The target is the bacterial small ribosomal subunit protein bS18.

Target sequence: MARRNKPCYFCTNKKAKLDYKEVKTLERFLTNRGKIVPRRITGNCAKHQRQLTRAIKRARNIALLPYVKE

Starting antibody Fv, with each chain numbered sequentially: VH: EVQLVQSGAEVKKPGASVKVSCKASGYTFTDYVIHWVRQAPGQGLEWIGGIELKEGDTYYRRKFQGRVTMTADTSTSTVYMELSSLRSEDTAVYYCARLNFLGLRNSDYFDYWGQGTLVTVSS VL: DVQVTQSPSSLSASVGDRVTITCRSSQSIDSSSGNPYLSWYLHKPGKAPQLLIYDVSTRASGVPDRFSGSGSGTDFTLTISSLQPEDFATYYCLQIFLFRATFGQGTKVEIK

Backbone model:
Amino acid sequence: MARRNKPCYFCTNKKAKLDYKEVKTLERFLTNRGKIVPRRITGNCAKHQRQLTRAIKRARNIALLPYVKE
Amino acid sequence: EVQLVQSGAEVKKPGASVKVSCKASGYTFTDYVIHWVRQAPGQGLEWIGGIELKEGDTYYRRKFQGRVTMTADTSTSTVYMELSSLRSEDTAVYYCARLNFLGLRNSDYFDYWGQGTLVTVSS
Amino acid sequence: DVQVTQSPSSLSASVGDRVTITCRSSQSIDSSSGNPYLSWYLHKPGKAPQLLIYDVSTRASGVPDRFSGSGSGTDFTLTISSLQPEDFATYYCLQIFLFRATFGQGTKVEIK
Repeated sequence: MARRNKPCYFCTNKKAKLDYKEVKTLERFLTNRGKIVPRRITGNCAKHQRQLTRAIKRARNIALLPYVKE
Repeated sequence: EVQLVQSGAEVKKPGASVKVSCKASGYTFTDYVIHWVRQAPGQGLEWIGGIELKEGDTYYRRKFQGRVTMTADTSTSTVYMELSSLRSEDTAVYYCARLNFLGLRNSDYFDYWGQGTLVTVSS
Repeated sequence: DVQVTQSPSSLSASVGDRVTITCRSSQSIDSSSGNPYLSWYLHKPGKAPQLLIYDVSTRASGVPDRFSGSGSGTDFTLTISSLQPEDFATYYCLQIFLFRATFGQGTKVEIK
């Protein structure tokens, strides 16, 4: 089995803005139920995953993105 | 060797629900993601959604949101796709497919497919 | 939502012809570091789809050398260098990111 290091999306896509107002970008990192996709799935580096989580939580607070559904 | 074996053909009336199963073997079930894809007569392949089997997280195409439910039974290595409020345009062959992982994260392609399950919705 | 458009929708060709199918995505995701988002499939009536190419250009196990893939950004191409009788089928490109997938509408390759 060949194994490769997965690239961080935000490290490789510099034009992708990690900001709570960037709803289209942030939505890609939510599951069907609105859960934040975990780092093992996203492949993001720790720094960018923390920034992503923060941005999503801020967007939730002002109703731009959903909270997790049952 | 990897196998995905689906349940048999179904005939349903409009408004009913259908639940198709996909039994996986030959690999570690929870290390992969199972997706569902359909093809209606005269149409192309259409992605329905997928289920990540370690956490049970689901990802549905927006068109199917509210009508589709994907579940899994890890003890039998079986994934289920249920489609409700059936219409005649839901007549299709439904496939399960395994998403292959390269490295440590998300899948890049469908490497193994089930044999397909014909679902016919007719009055 | 990612949209994926194939061209042409259908074509007629003879055995031995070179066939080119293009795929255009509405969103660019560069796979330069091995996080590939585009693959190609062959589909014949009554059979499950079959993987041909993944990572834009990597042939799956058992796929003949006449199949090749290329492209980057939003534009991708599948080429069959010399069409064989078993290659008459419908071909699909697929873009996947974070477990969300979009197929092209398909390209039917028919015998002339």

The structures here are predictions, and everything said about binding is inferred from them, with no measurement behind it.

## Heavy Asp57 and Leu102

This variant has tyrosine in place of heavy Asp57 and aspartate in place of heavy Leu102. Asp57, in CDR-H2, lies against target Thr31 and Lys35 and forms a salt bridge with the lysine. Leu102, in CDR-H3, has no consistent partner.

The pair is predicted to be deleterious, so the starting design remains the reference, the best design so far. No reliable binding pose emerges. Losing the salt bridge is a plausible cause, but the two mutations cannot be separated.

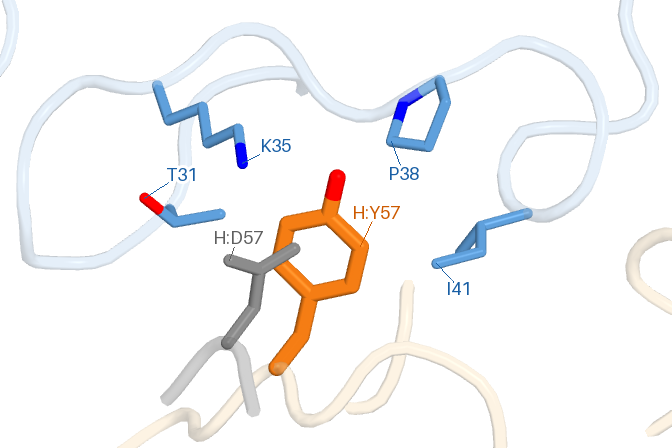
Tyrosine (orange) in place of heavy Asp57 (gray), with target Thr31, Lys35, Pro38 and Ile41 in blue. Only one of the repeated predictions is pictured each time, with dashes for its possible hydrogen bonds; the text counts only contacts that most of the models share.

## Light Leu98

In CDR-L3, isoleucine goes in place of light Leu98, which rests on target Phe29.

The prediction is neutral, and the reference stands. Isoleucine keeps Phe29 and also reaches target Val37 and Thr42. This patch seems to accept either aliphatic shape, and the wider contact brings no clear gain.

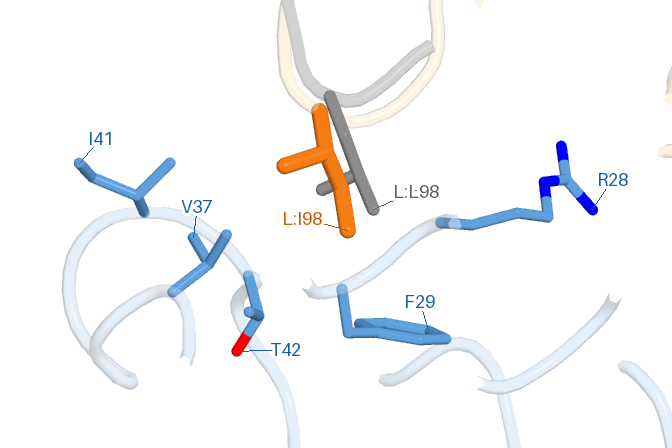
Isoleucine in place of light Leu98, with target Phe29, Val37 and Thr42.

## Light Leu98 and Phe99

Here CDR-L3 carries tyrosine in place of light Leu98 and leucine in place of light Phe99. The original residues contact target Phe29 and Ile41, respectively.

Together they are predicted to be deleterious, and neither is kept. The antibody cannot be placed with confidence. Tyrosine may be too bulky or polar for position 98, though the change at 99 could also be responsible.

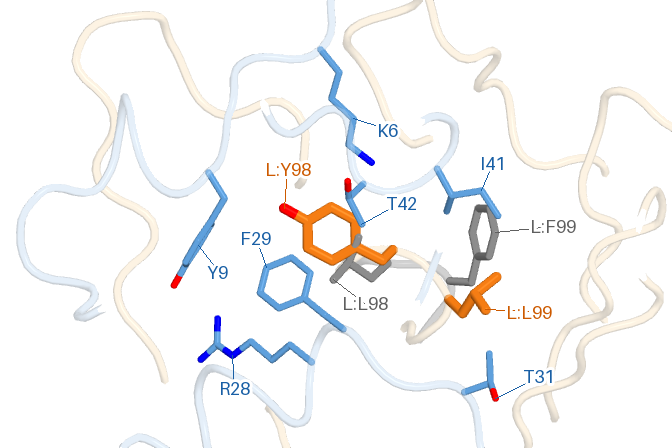
Tyrosine in place of light Leu98 and leucine in place of light Phe99, with target Phe29, Ile41 and Thr42.

## Light Ile29

The mutation is leucine in place of light Ile29, a CDR-L1 residue that only grazes target Arg28.

It is predicted to be neutral and is not adopted. Leucine settles against target Tyr9, while heavy Glu55 loses its salt bridge to target Arg40. The gain and loss may offset each other.

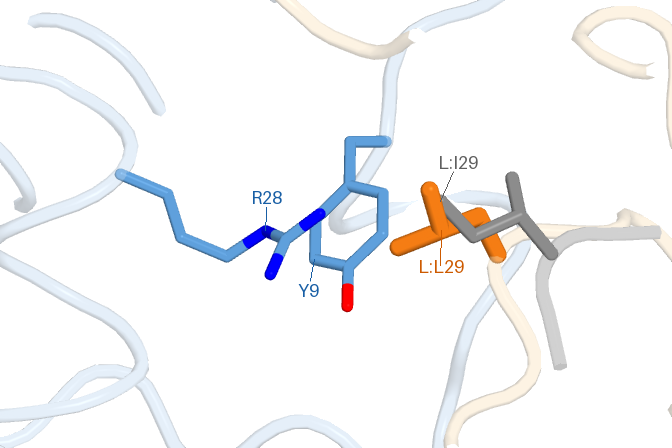
Leucine in place of light Ile29, with target Tyr9 and Arg28.

## Heavy Arg105 and light Leu98

Asparagine in place of heavy Arg105 is combined with isoleucine in place of light Leu98. The CDR-H3 arginine has no stable contact, and the leucine sits on target Phe29.

This combination is predicted to be beneficial and becomes the reference. Asn105 brushes target Lys6, and Ile98 again covers target Phe29, Val37 and Thr42. Heavy Lys54 also ends up near target Arg40, a potentially repulsive pairing.

Because Ile98 alone is neutral, the gain probably involves position 105, by itself or in concert with it. The target is rich in lysine and arginine, so shedding an unpaired positive charge may ease repulsion.

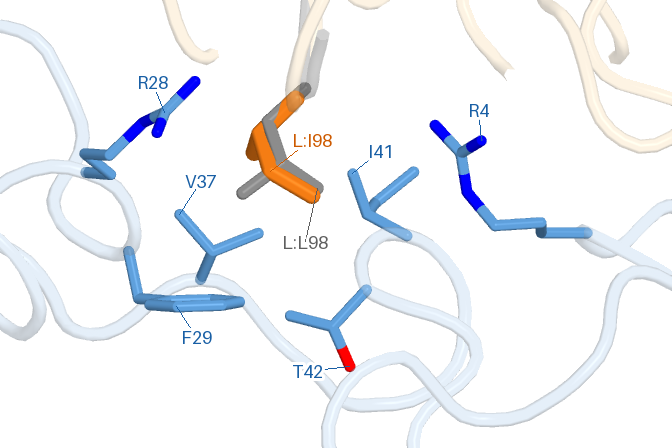
Isoleucine in place of light Leu98, with target Arg4, Phe29, Val37 and Thr42.

## Light Ile29 again

Now aspartate goes in place of light Ile29, which in the current reference leans on target Tyr9.

The predicted effect is neutral, so isoleucine stays. Aspartate maintains contact with Tyr9, hydrogen-bonds to it and forms a salt bridge with target Arg28. Among other shifts, light Arg100 loses a hydrogen bond to the Arg28 backbone. That loss, plus the cost of stripping water from a carboxylate, may cancel the new interactions.

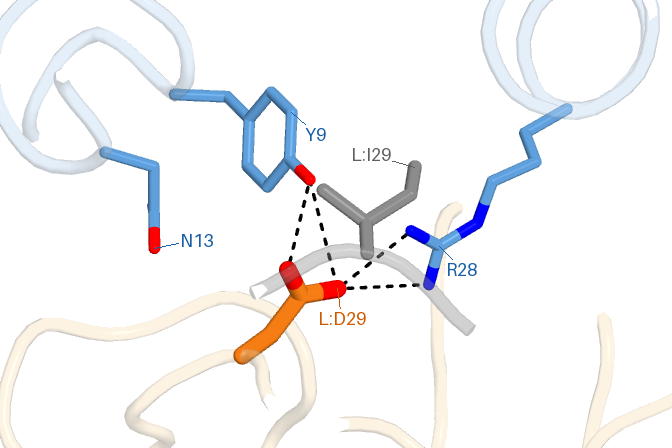
Aspartate in place of light Ile29, with the old binder overlaid on the new pose beside target Tyr9, Asn13 and Arg28.

## Heavy Phe101

This variant puts leucine in place of heavy Phe101, whose ring extends from CDR-H3 onto target Ile41.

The mutation is predicted to be deleterious and is dropped. Leucine leaves Ile41 and only skims target Arg3 and Arg4, while light Arg100 loses its hydrogen bond to the target Arg28 backbone. Hydrophobicity alone seems insufficient here, perhaps because leucine lacks the ring's size and flat face.

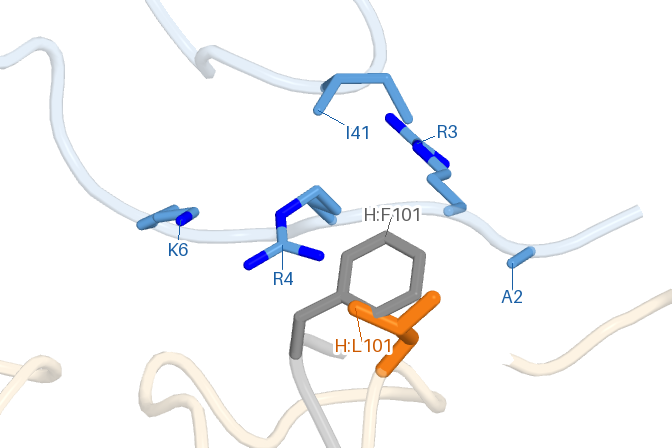
Leucine in place of heavy Phe101, with target Arg3, Arg4 and Ile41.

## Heavy Glu52 and Tyr59

CDR-H2 receives valine in place of heavy Glu52 and lysine in place of heavy Tyr59. The glutamate forms a salt bridge with target Arg40, and the tyrosine lies on target Thr31.

The prediction is strongly deleterious, with no dependable pose, and the reference is unchanged. Removing an acid and adding a base likely suits this positive surface poorly, and an aromatic contact is given up too. Each mutation's share is unknown.

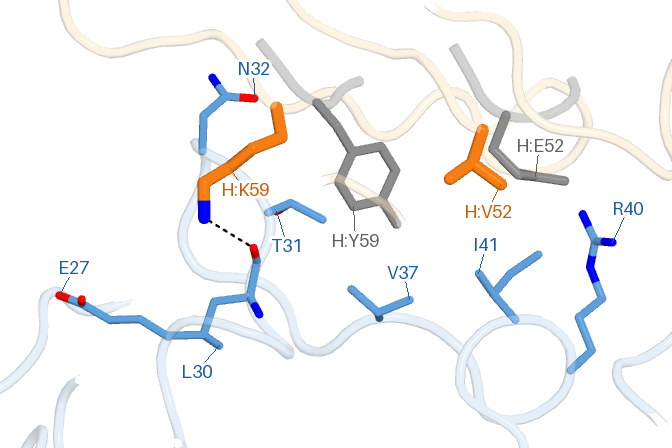
Valine in place of heavy Glu52 and lysine in place of heavy Tyr59, with target Thr31, Val37 and Arg40.

## Light Pro36

In CDR-L1, isoleucine goes in place of light Pro36, which makes no lasting contact with the target.

This is predicted to be beneficial, and the variant takes over as the reference. Ile36 packs against target Tyr9, and the pose shifts. Heavy Asn106 gains a hydrogen bond to target Asn5, as does light Asn35 to the target Thr42 backbone, while heavy Asp108 loses its salt bridge to target Lys6. The benefit may come from the new hydrophobic contact, from freeing the loop of proline's backbone constraint, or both.

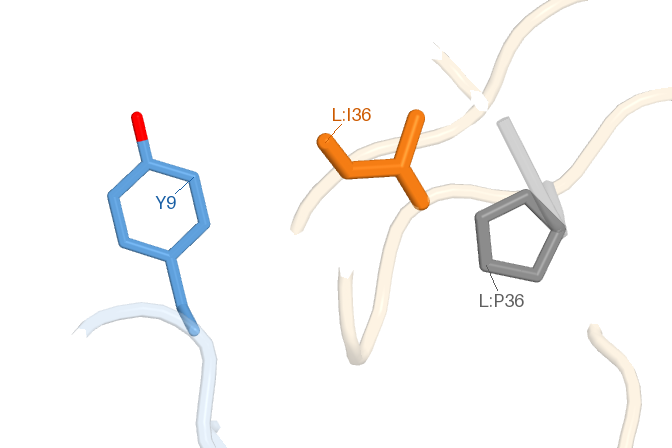
Isoleucine in place of light Pro36, with the old binder overlaid on the new pose beside target Tyr9.

## Light Phe97

Next is tyrosine in place of light Phe97, a CDR-L3 residue nestled among target Tyr9, Arg28 and Phe29.

The added hydroxyl is predicted to be strongly deleterious, so phenylalanine stays. Tyrosine retains only Arg28. Contacts also vanish between heavy Asn106 and target Asn5, and between light Tyr37 and target Lys6. The site probably offers the hydroxyl too little room or no hydrogen-bond partner, displacing the ring.

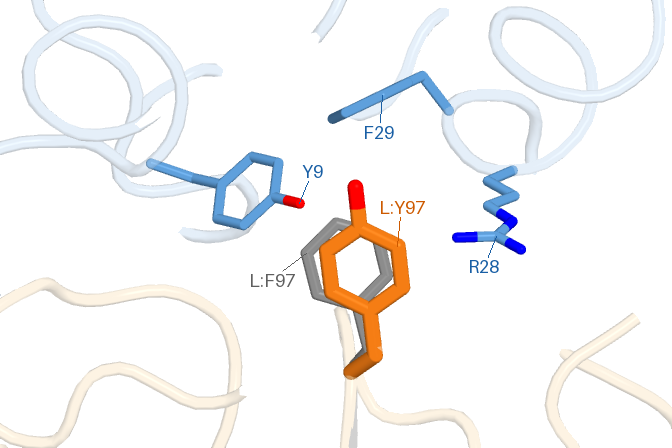
Tyrosine in place of light Phe97, with target Tyr9, Arg28 and Phe29.

## Light Phe99

Further along CDR-L3, isoleucine goes in place of light Phe99, which touches target Ile41.

The mutation is predicted to be beneficial and joins the reference. Isoleucine touches the same residue, so the contacts alone do not explain the gain. A compact, branched side chain may simply fit better against Ile41.

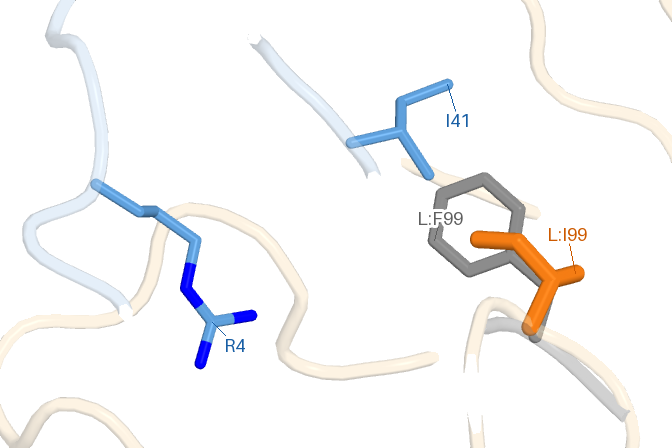
Isoleucine in place of light Phe99, with target Arg4 and Ile41.

## Light Ser33

This variant has threonine in place of light Ser33, a CDR-L1 residue resting on target Pro7.

It comes out neutral in the prediction and is not kept. Threonine contacts target Tyr9 instead, and heavy Lys54 is no longer close to target Arg40. One modest contact appears to be traded for another.

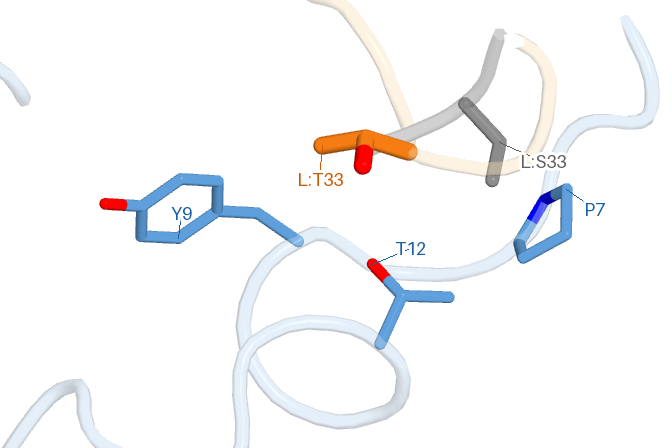
Threonine in place of light Ser33, with target Pro7, Tyr9 and Thr12.

## Heavy Tyr59 and Asn106

Phenylalanine in place of heavy Tyr59 comes with threonine in place of heavy Asn106. Tyr59 now covers target Thr31 and Val37, while Asn106, in CDR-H3, has only glancing contact with target Arg4 and Asn5.

The pair is predicted to be neutral, leaving the reference as it is. Phe59 keeps the same partners, suggesting that the ring matters more than its hydroxyl. Thr106 has no regular contact. Nearby, heavy Asn105 gains a hydrogen bond to target Asn5, and heavy Leu102 comes off target Arg4.

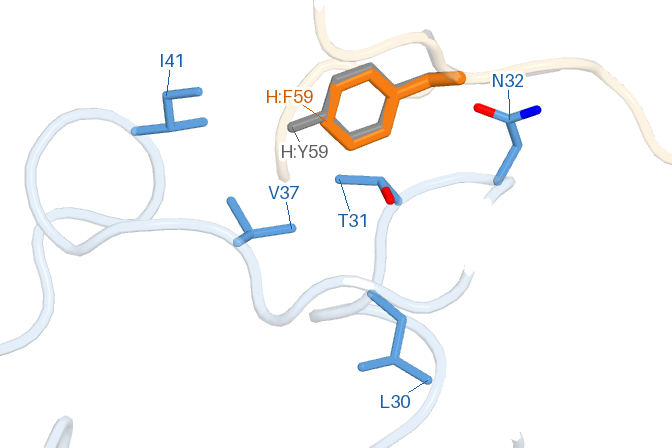
Phenylalanine in place of heavy Tyr59, with target Thr31, Asn32 and Val37.

## Heavy Tyr59 alone

Here the only mutation is arginine in place of heavy Tyr59, the ring over target Thr31 and Val37.

A strongly deleterious effect is predicted, and tyrosine is retained. There is no trustworthy pose to inspect. Taken with the lysine and phenylalanine variants, this suggests that the position needs an uncharged ring and tolerates a cation poorly beside such a basic target.

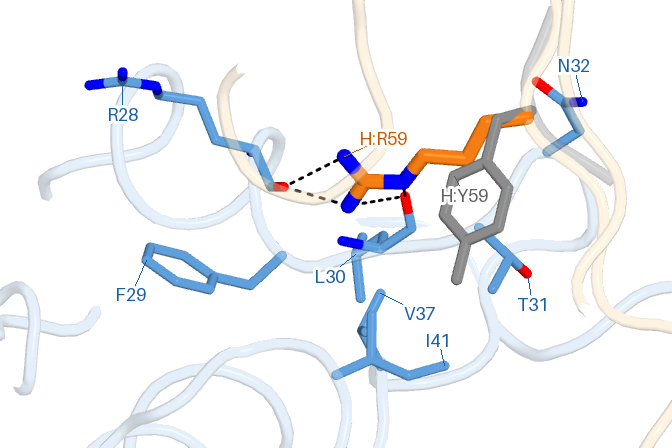
Arginine in place of heavy Tyr59, with target Thr31, Asn32 and Val37.

## Heavy Phe101 again

Tyrosine goes in place of heavy Phe101, which now lies against target Arg4 and Ile41 and makes a backbone hydrogen bond to Arg4.

The change is predicted to be neutral and is not carried forward. Tyrosine makes only faint contact with target Lys6, Arg40 and Ile41, so its contacts do not explain why it fares better than leucine did. An aromatic ring may help support the loop's shape.

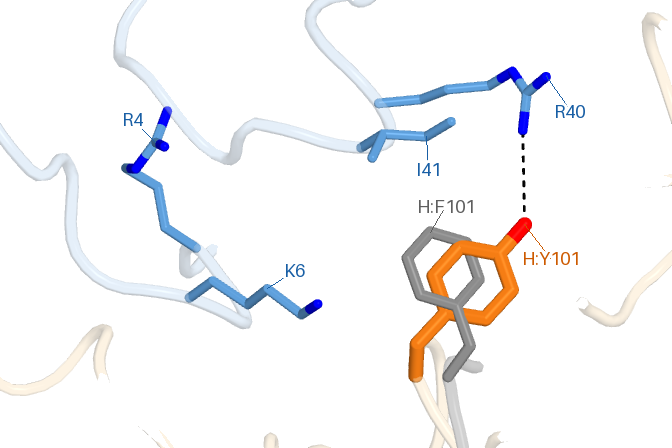
Tyrosine in place of heavy Phe101, with target Arg4, Lys6, Arg40 and Ile41.

## Heavy Asp108

In CDR-H3, glutamine goes in place of heavy Asp108, which in this reference forms salt bridges with target Arg4 and Lys6.

This is predicted to be deleterious, so aspartate stays. Glutamine hydrogen-bonds to the target Ile41 backbone, and light Ser31 and Asn35 gain hydrogen bonds to target Lys6 and Tyr9, respectively. These apparently cannot replace the charge pairing, and heavy Leu102 also loses contact with Arg4.

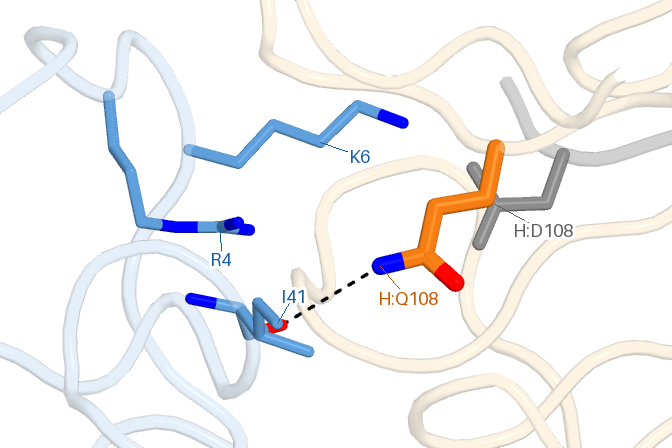
Glutamine in place of heavy Asp108, with target Arg4, Lys6 and Ile41.

## Light Ser33 again

The mutation is valine in place of light Ser33, the neighbor of target Pro7.

It is predicted to be neutral, and the reference holds. Valine contacts target Thr12, and heavy Leu102 parts from target Arg4. Serine, threonine and valine find different partners with similar results, which suggests a permissive position.

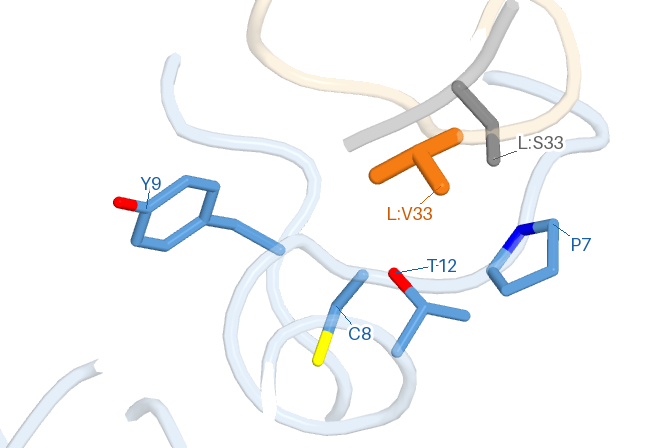
Valine in place of light Ser33, with target Pro7, Cys8, Tyr9 and Thr12.

## What the predictions favor

The best design has asparagine in place of heavy Arg105 and isoleucine in place of each of light Pro36, Leu98 and Phe99. Together these mutations are predicted to be strongly beneficial relative to the start, and the modelled interface is moderately confident.

Its sequence: VH: EVQLVQSGAEVKKPGASVKVSCKASGYTFTDYVIHWVRQAPGQGLEWIGGIELKEGDTYYRRKFQGRVTMTADTSTSTVYMELSSLRSEDTAVYYCARLNFLGLNNSDYFDYWGQGTLVTVSS VL: DVQVTQSPSSLSASVGDRVTITCRSSQSIDSSSGNIYLSWYLHKPGKAPQLLIYDVSTRASGVPDRFSGSGSGTDFTLTISSLQPEDFATYYCLQIFIIRATFGQGTKVEIK

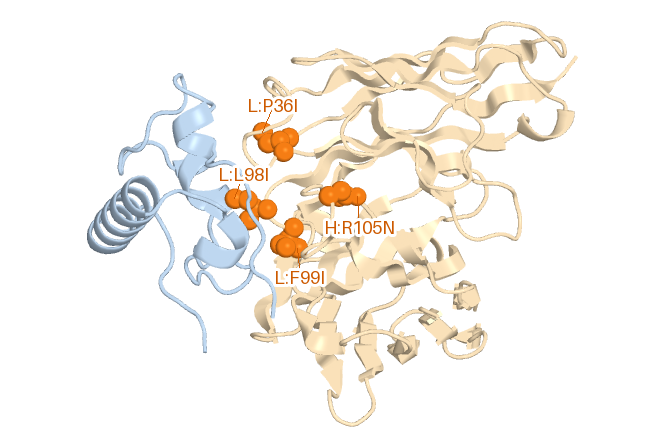
The whole final complex, with the target pale blue, the binder pale orange and side chains that differ from the start as orange spheres.

The predictions favor a heavy chain that meets the target's positive charges with acids: Glu52 for target Arg40, Glu55 and Asp57 for target Lys35, and Asp108 for target Arg4 and Lys6. Of these, only Asp108 is tested alone. They also favor aromatic rings at heavy 59, over target Thr31 and Val37, and at heavy 101, near target Arg4 and Ile41.

On the light chain they favor closely fitted nonpolar side chains: phenylalanine at 97 among target Tyr9, Arg28 and Phe29, isoleucine at 36 against Tyr9, isoleucine or leucine at 98 against Phe29, and isoleucine at 99 against target Ile41. Light 29 and 33 tolerate every substitution tried.

What they disfavor is a positive charge at heavy 59, a hydroxyl on light Phe97, leucine at heavy 101, and the removal of acids that pair with the target's lysines and arginines.